The target is a core-binding (CB) domain-containing protein from Sphingomonadales.

Target sequence: MLTDKAIRAAKAAETDYKLSDSGGLYLFVTTKGHKSWRLKYRFDGKEKRLVFGAYPDISLVDARSLRDDARKLLREGRDPSVEARKRKLANVARHRHTFEKVARDWYAEQLARWKPVHASDVITSLERDLFPTLGALPITDIDKPILLAALKTVQSRGVARRSR

Starting minibinder sequence: MSREDEREFVSLIYTLLYAARYSPSPEAILRNPRARSQLAEYLRRRPDEVDAVYELIEDFFKRPSPEFDAFVEQFRPR

Modelled complex:
């Protein structure tokens, strides 16, 4: 089994090489000295490899946790590489539905119902008060602490304006 | 989250933004007919979210309001 000391001591060599841990987890060391965590496994009779990511961004402890997660998927009959790709694609789709994207669509849908002054106030308020803190966030990631922080920031500015 | 749910979430957040700009208390929502109507419609359609929305507003203002409590109570499921 690997230790943190052994990983830090691993140096580039004339050829790429591996340092094995257990359960199919290994550290891949390139001739340039780059270190990456990988999992060797079998699925549907084929030998496959999954790259988790770079050391030290991913620690030994984290790499072992990722291995255990992947091996659980294997016990369930699921391919860890397919599941990782599904997760990446879902994450990309979630980022397309940011608060700003949804709010601008909502605004466009409401325009016909609003007087011009109200419509102008709505979009100005969104752009000034909400988009700086919330706009880039996927709408499903906006939780209570994030909302409270954004609204308190607006409340501070509103009080200052009123006191003039 | 469905397209309609997203739209209604934005509408709720804008309603709360409006109240935050003009008052330190939740009664500001009730005094504005547009804000009151938008909040009422949101809660009527989502009785399972009434407590969560109430807690958000209570935590934001940190001030009990019997008027606001009575307003929200009408949307709680029995």
């Amino acid at each position: 089994m690997l230790t943190d000391k052994a990983i830090r001591a691993a140096k580039a060599a004339e050829t790429d090489y591996k340092l094995s841990d257990s359960g199919g987890l290994y550290l891949f060391v390139t001739t340039k000295g780059h270190k990456s965590w990988r999992l060797k496994y079998r699925f549907d009779g084929k030998e496959k490899r999954l790259v988790f990511g770079a050391y030290p961004d991913i620690s030994l402890v984290d790499a072992r946790s990722l291995r255990d997660d992947a091996r659980k998927l294997l016990r369930e009959g699921r391919d860890p590489s397919v599941e990782a790709r599904k997760r990446k694609l879902a994450n990309v789709a979630r980022h397309r539905h940011t608060f700003e994207k949804v709010a601008r669509d909502w605004y466009a849908e409401q325009l016909a119902r609003w007087k011009p002054v109200h419509a102008s106030d709505v979009i100005t308020s969104l752009e000034r008060d909400l988009f700086p803190t919330l706009g880039a966030l996927p709408i499903t990631d906006i939780d209570k602490p994030i909302l409270l922080a954004a609204l308190k920031t607006v409340q501070s500015r509103g009080v200052a304006r009123r006191s003039r | 989250m469905s397209r309609e749910d997203e739209r209604e979430f934005v509408s709720l957040i804008y309603t709360l933004l409006y109240a935050a700009r003009y008052s330190p208390s939740p009664e500001a929502i009730l005094r504005n007919p547009r804000a009151r109507s938008q909040l009422a419609e949101y809660l009527r359609r989502r009785p399972d979210e009434v407590d969560a929305v109430y807690e958000l507003i209570e935590d934001f203002f940190k001030r009990p309001s019997p008027e606001f409590d009575a307003f929200v109570e009408q949307f709680r499921p029995r």

All structures here are models, and every effect on binding is a prediction drawn from them, not a measurement.

The first design mutates glutamate 6 to tyrosine in helix 1 of the binder and ranks far worse than the starting sequence. Glu6 hydrogen bonds to target His97 and rests against Val102 and Ile139. With tyrosine, the binder has no reliable modeled placement, so the new contacts are unknown. A bulky ring may be a poor substitute for the flexible carboxylate side chain.

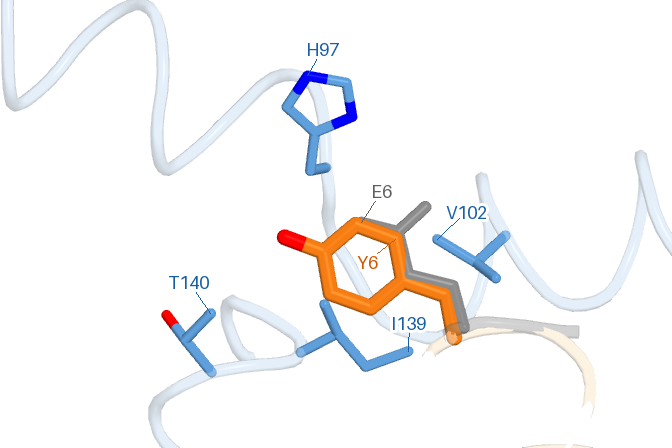
Glutamate 6 to tyrosine near target His97, Val102, Ile139 and Thr140, with the old side chain gray, the new one orange and target residues blue. These views use one predicted model apiece and draw its polar contacts as dashes; a bond that most other predictions lack is treated as absent in the text.

Changing tyrosine 22 to valine and arginine 34 to lysine leaves the ranking about the same. Binder Tyr22, in helix 1, makes a backbone hydrogen bond with target Arg162, and Arg34, in helix 3, lies against target His118. Their replacements only graze these partners, suggesting that neither contact is essential. The starting sequence remains the current lead.

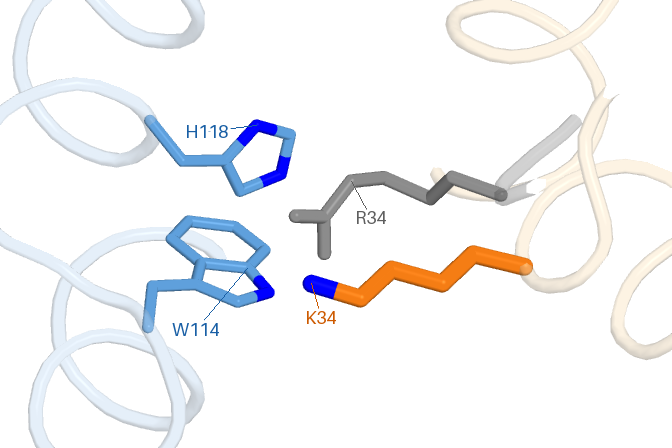
Arginine 34 to lysine, with target Trp114 and His118.

Phenylalanine 60 to alanine, in helix 4, is predicted to bind better. The phenylalanine ring contacts target Leu148, Leu151, Lys152 and Gln155, whereas Ala60 makes a backbone hydrogen bond with Gln155. Binder Asp59 also stops packing against target Lys144. A smaller side chain may let the helix end settle more comfortably on this partly polar surface. This design becomes the current lead.

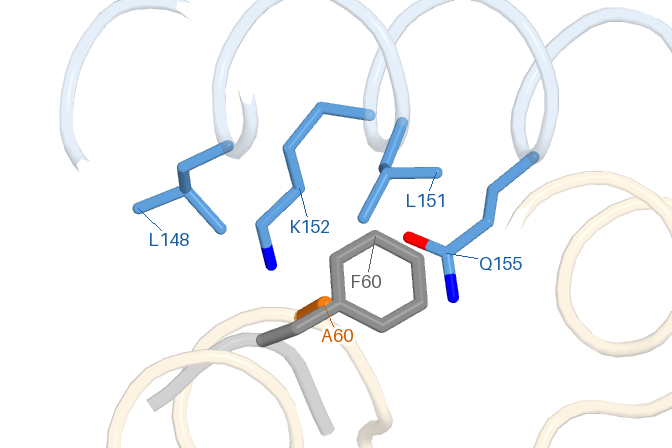
Phenylalanine 60 to alanine beside target Leu148, Leu151, Lys152 and Gln155.

Mutating phenylalanine 9 to arginine in helix 1 is computed to be unfavorable. Phe9 meets a hydrophobic patch formed by target Ile139, Ile142 and Leu147, of which arginine retains only Ile139. Binder Ile13 and Leu16 also lose their contacts with target Leu130 and Leu151, respectively. A charged group is probably ill suited to this nonpolar site, and the mutation is dropped.

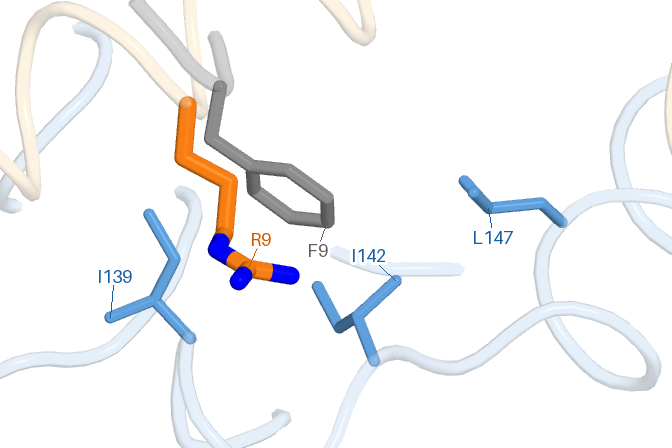
Phenylalanine 9 to arginine, with target Ile139, Ile142 and Leu147.

With leucine 56 mutated to glutamate in helix 4, the design ranks far worse than the current lead. Leu56 sits against target Leu147 and Leu148, and the glutamate variant yields no dependable model of the complex. The likely cost is replacing a hydrophobic contact with a charge that is expensive to remove from water.

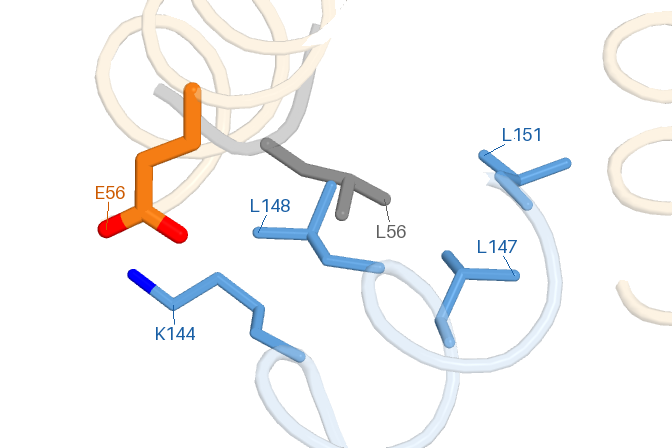
Leucine 56 to glutamate near target Lys144, Leu147, Leu148 and Leu151.

The pairing of arginine 7 to alanine with leucine 16 to aspartate, both in helix 1, is predicted to bind far worse. Arg7 lies along target Trp106 and forms a salt bridge with Glu109, while Leu16 touches target Leu151. The variant cannot be positioned with confidence. Losing the salt bridge or putting a charge against a leucine could each be responsible, and the two effects cannot be separated.

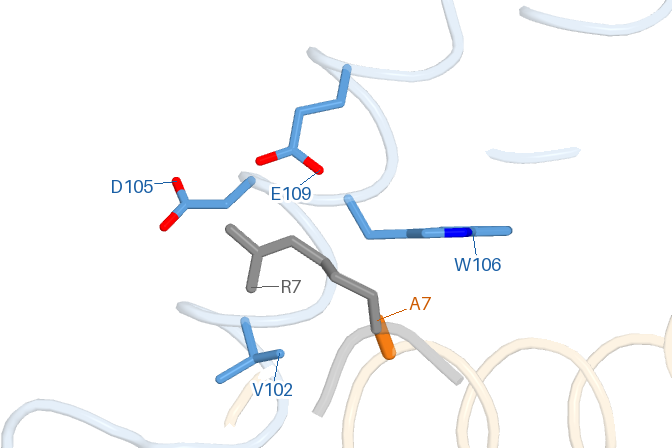
Arginine 7 to alanine, with the variant laid onto the earlier design's pose beside target Val102, Asp105, Trp106 and Glu109.

Arginine 21 to histidine together with leucine 56 to tyrosine is computed to be strongly unfavorable. In helix 1, Arg21 hydrogen bonds to target Ser125, forms a salt bridge with Asp129 and touches Val154, although it also lies near the like charge of Arg128. The variant gives up that ion pair and brings a larger, more polar residue to the site facing target Leu147 and Leu148. Its binding mode is uncertain, and neither mutation can be singled out.

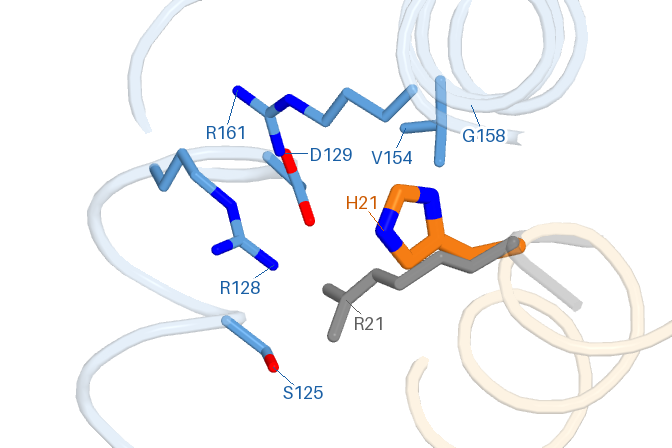
Arginine 21 to histidine among target Ser125, Arg128, Asp129, Val154, Gly158 and Arg161.

A design carrying alanine 20 to leucine in helix 1 ranks far worse. Ala20 contacts target Gln155, and leucine keeps that contact while also reaching Leu151. The added hydrophobic contact does not explain the result. One possibility is that the helices approach too closely here to accommodate a larger side chain comfortably.

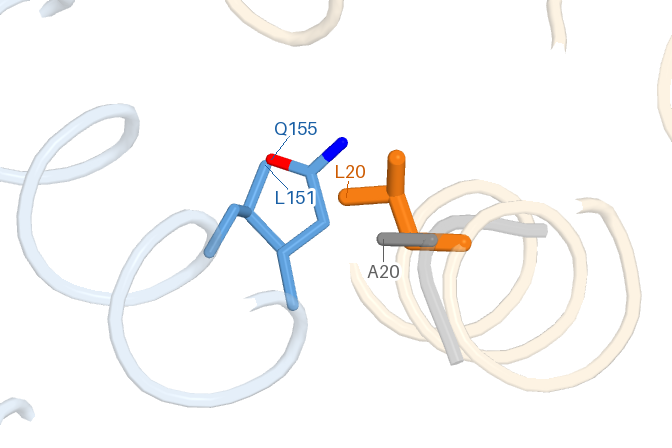
Alanine 20 to leucine next to target Leu151 and Gln155.

Glutamate 6 to glycine, combined with tyrosine 14 to serine in the same helix, is predicted to bind worse. Gly6 loses the hydrogen bond to target His97 and only brushes Val102 and Ile139. Ser14 keeps the tyrosine's contact with target Trp106 but not with Val122, and binder Met1 leaves target Thr140. Glycine may also destabilize the helix, though either mutation could contribute. The current lead still carries only Ala60 as a change.

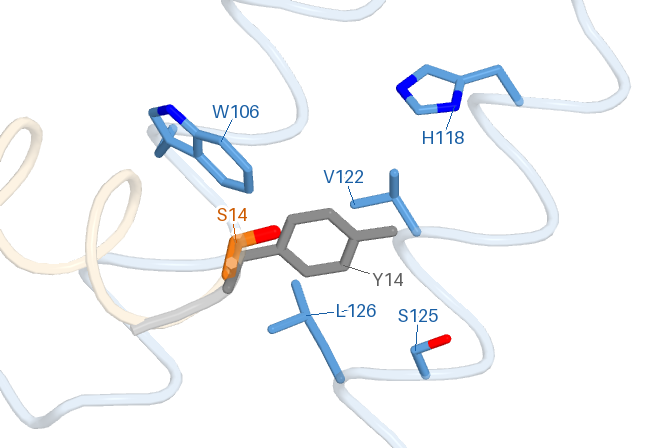
Tyrosine 14 to serine, with target Trp106, His118, Val122, Ser125 and Leu126.

On its own, tyrosine 14 to aspartate ranks better. Like serine, Asp14 touches target Trp106 and gives up Val122. Farther along the binder helix, Leu17 gains target Leu126, Ala20 trades Gln155 for Val154, and Arg21 gains a salt bridge with Asp121, while Ile13 loses Leu130. The benefit may come from this reseating of the helix more than from the aspartate's own contact. The current lead now carries Asp14 and Ala60.

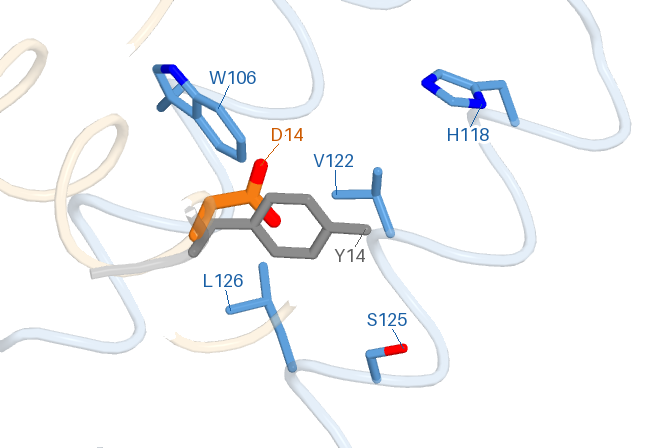
Tyrosine 14 to aspartate, with target Trp106, His118, Val122, Ser125 and Leu126.

Taking aspartate 14 to glycine is computed to be highly unfavorable. The contact with target Trp106 disappears, and Gly14 has no persistent partner. Binder Val10, Leu17 and Ala20 lose target Phe99, Leu126 and Val154, respectively. New contacts elsewhere, including a salt bridge from binder Glu55 to target Lys144, do not compensate. Position 14 appears to need a side chain, both to meet the tryptophan and to support the helix.

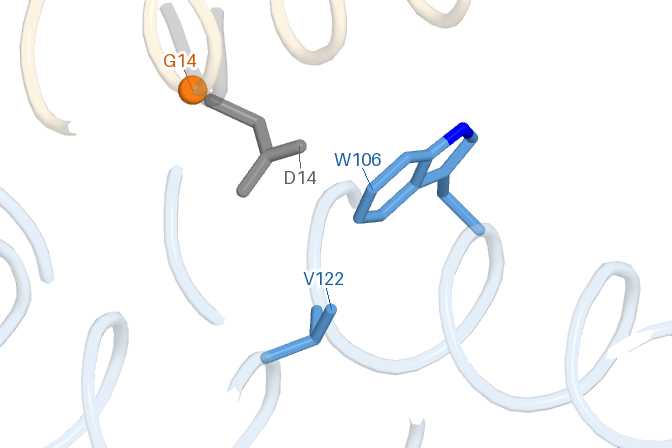
Aspartate 14 to glycine beside target Trp106 and Val122.

When aspartate 14 to histidine is paired with serine 23 to glycine, the design ranks worse. His14 contacts target Val122 as well as Trp106, while position 23, in the loop after helix 1, only skims target Arg162 with either residue. Binder Ile13 regains target Leu130, but Leu17 loses Leu126, Arg21 loses its hydrogen bond to Ser125, and Glu6 no longer packs against His97. These losses may reflect the larger residue at 14 or a looser loop. The pair is not kept.

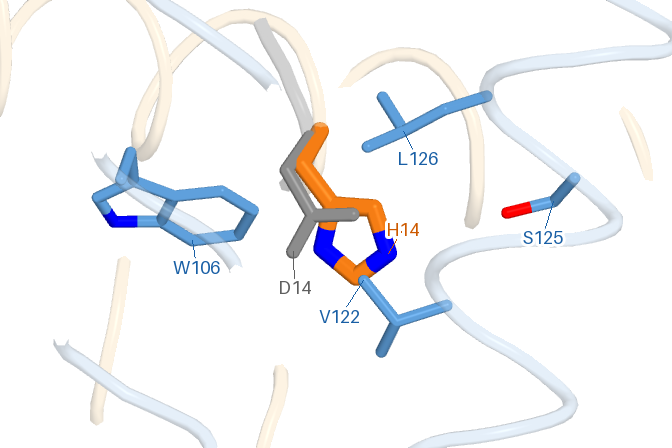
Aspartate 14 to histidine near target Trp106, Val122, Ser125 and Leu126.

Aspartate 14 to histidine with leucine 17 to alanine is predicted to bind better. His14 now reaches target Trp106, Val122 and Leu126. Leu17 spans target Ser125, Leu126, Asp129, Leu130 and Val154, whereas Ala17 touches only Leu130. Binder Phe9 gains target Phe99, Ile13 regains Leu130, and Ala20 returns from Val154 to Gln155, although Glu6 and Arg7 lose some packing. Positions 14 and 17 are about a helical turn apart, so shrinking one plausibly makes room for a ring at the other. Neither mutation is isolated here, and both join Ala60 in the current lead.

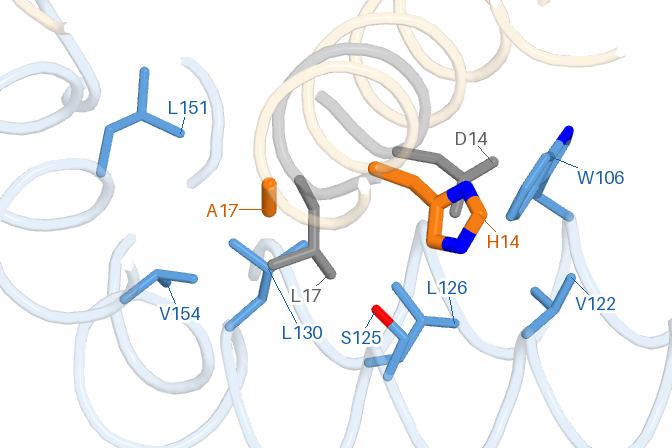
Leucine 17 to alanine and aspartate 14 to histidine, with target Trp106, Val122, Ser125, Leu126, Leu130, Leu151 and Val154.

Phenylalanine 9 to isoleucine plus histidine 14 to tyrosine is computed to be roughly neutral. Ile9 keeps target Ile139 but loses Phe99, Ile142 and Leu147, while Tyr14 matches the histidine's contacts with Trp106, Val122 and Leu126. Binder Arg7 and Ala20 gain packing, and Arg21 loses some but moves away from the like charge of target Arg161. Both mutations may be tolerated, or their effects may cancel. The current lead retains Phe9 and His14.

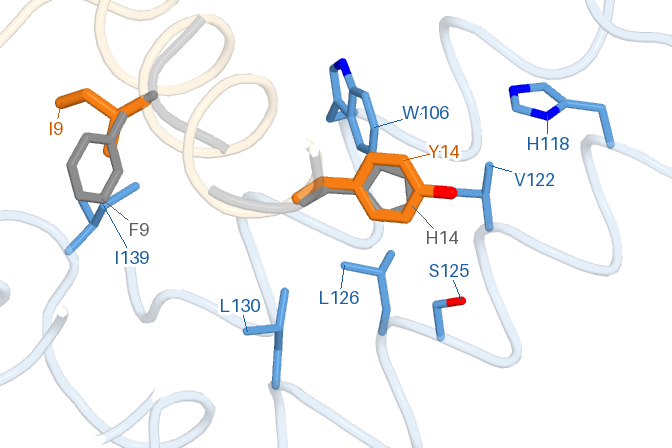
Histidine 14 to tyrosine and phenylalanine 9 to isoleucine, with target Trp106, His118, Val122, Ser125, Leu126, Leu130 and Ile139.

Replacing isoleucine 13 with tyrosine in helix 1 gives a design that ranks worse. Ile13 fits among target Phe99, Leu130 and Leu147, but tyrosine contacts only Leu147. Binder His14 also loses target Trp106, and Ala20 loses Gln155. The long, hydroxyl-bearing ring probably fits this hydrophobic site poorly and disturbs its neighbors.

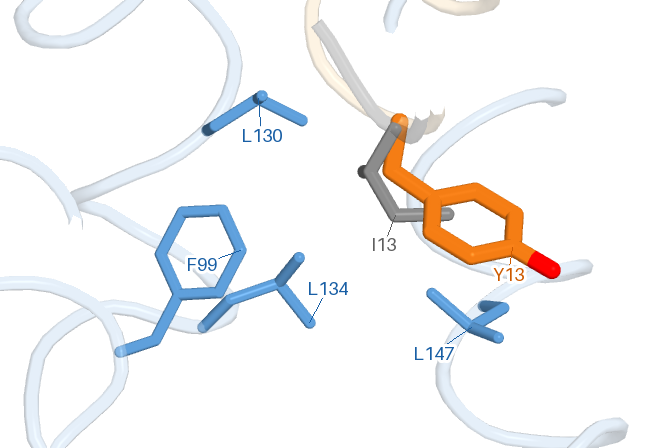
Isoleucine 13 to tyrosine among target Phe99, Leu130, Leu134 and Leu147.

Aspartate 59 to tryptophan, in helix 4, is predicted to bind far worse. Asp59 forms a salt bridge with target Lys144, touches Leu148 and makes a backbone hydrogen bond with Lys152. Tryptophan retains only Leu148, while binder Phe9 loses target Phe99 and Ala60 loses Leu151. An acidic residue seems better matched than a large neutral ring to this lysine-flanked surface.

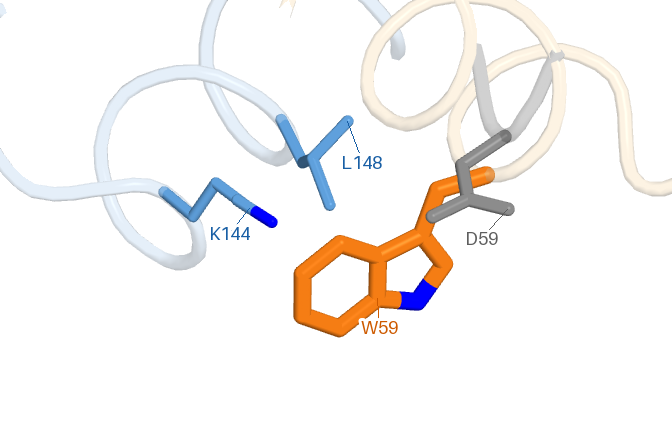
Aspartate 59 to tryptophan beside target Lys144 and Leu148.

The mutation of leucine 56 to phenylalanine ranks far worse. Both side chains contact target Leu147, Leu148 and Leu151, but with phenylalanine, binder Asp59 loses its backbone hydrogen bond with target Lys152 and Ala60 loses Leu151. Binder Lys62 also approaches the like charge of Lys152. The ring may displace the end of helix 4. Taken with the glutamate variant, this suggests that position 56 needs leucine's shape as well as its hydrophobicity.

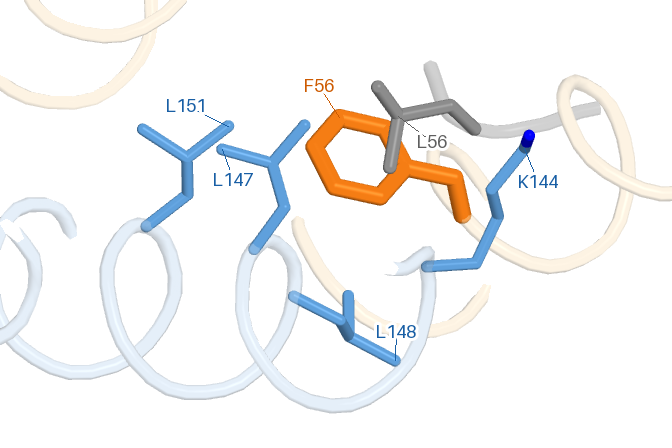
Leucine 56 to phenylalanine, with target Lys144, Leu147, Leu148 and Leu151.

Alanine 17 to valine is computed to be unfavorable. Valine keeps target Leu130 and adds Asp129 and Val154, but binder His14 loses target Leu126, Leu16 loses Leu151, and Arg21 no longer packs against Asp129. Even this modest enlargement may crowd the neighboring residues out of their contacts, and valine also favors helices less than alanine does. Ala17 is retained.

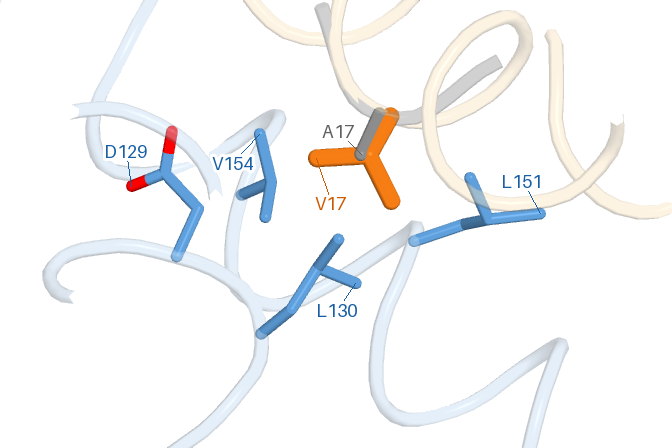
Alanine 17 to valine near target Asp129, Leu130, Leu151 and Val154.

The best design overall carries tyrosine 14 to histidine (by way of aspartate), leucine 17 to alanine and phenylalanine 60 to alanine. It ranks far better than the starting sequence, and its interface is modeled with confidence.

Final sequence: MSREDEREFVSLIHTLAYAARYSPSPEAILRNPRARSQLAEYLRRRPDEVDAVYELIEDAFKRPSPEFDAFVEQFRPR

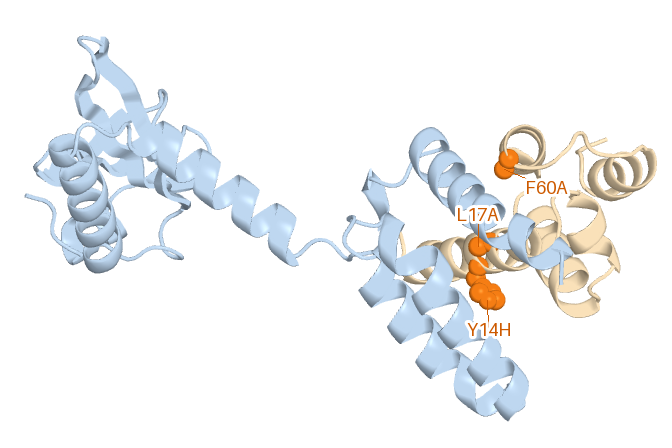
The whole final complex, with the target pale blue, the binder pale orange and the side chains that differ from the start as orange spheres.

Against this target, the predictions favor a closely fitted hydrophobic interface carried by binder helices 1 and 4. Phe9, Val10 and Ile13 cover the surface around target Phe99, Val102, Leu130, Ile139 and Leu147, while Leu16 meets Leu151 and Leu56 meets Leu147, Leu148 and Leu151. Position 9 favors a nonpolar side chain, and positions 13 and 56 favor aliphatic ones over the rings tried. Position 14 needs a side chain against target Trp106, with aspartate favored over tyrosine alongside Leu17, and histidine or possibly tyrosine suitable alongside Ala17. Alanine is the preferred residue at 17, 20 and 60, where larger side chains touch more of the target yet rank worse.

Around this core, the favored design keeps polar pairings from binder Glu6 to target His97, Arg3 and Arg7 to Glu109, Arg21 to Asp129, and Asp59 to Lys144. Of these binder positions, only 6 and 59 are tested by single mutations, and the contacts at 22 and 34 appear more dispensable. The predictions argue against charges at 9 and 56, glycine at 14, bulky rings at 6, 13, 56 and 59, and extra volume at the alanine positions.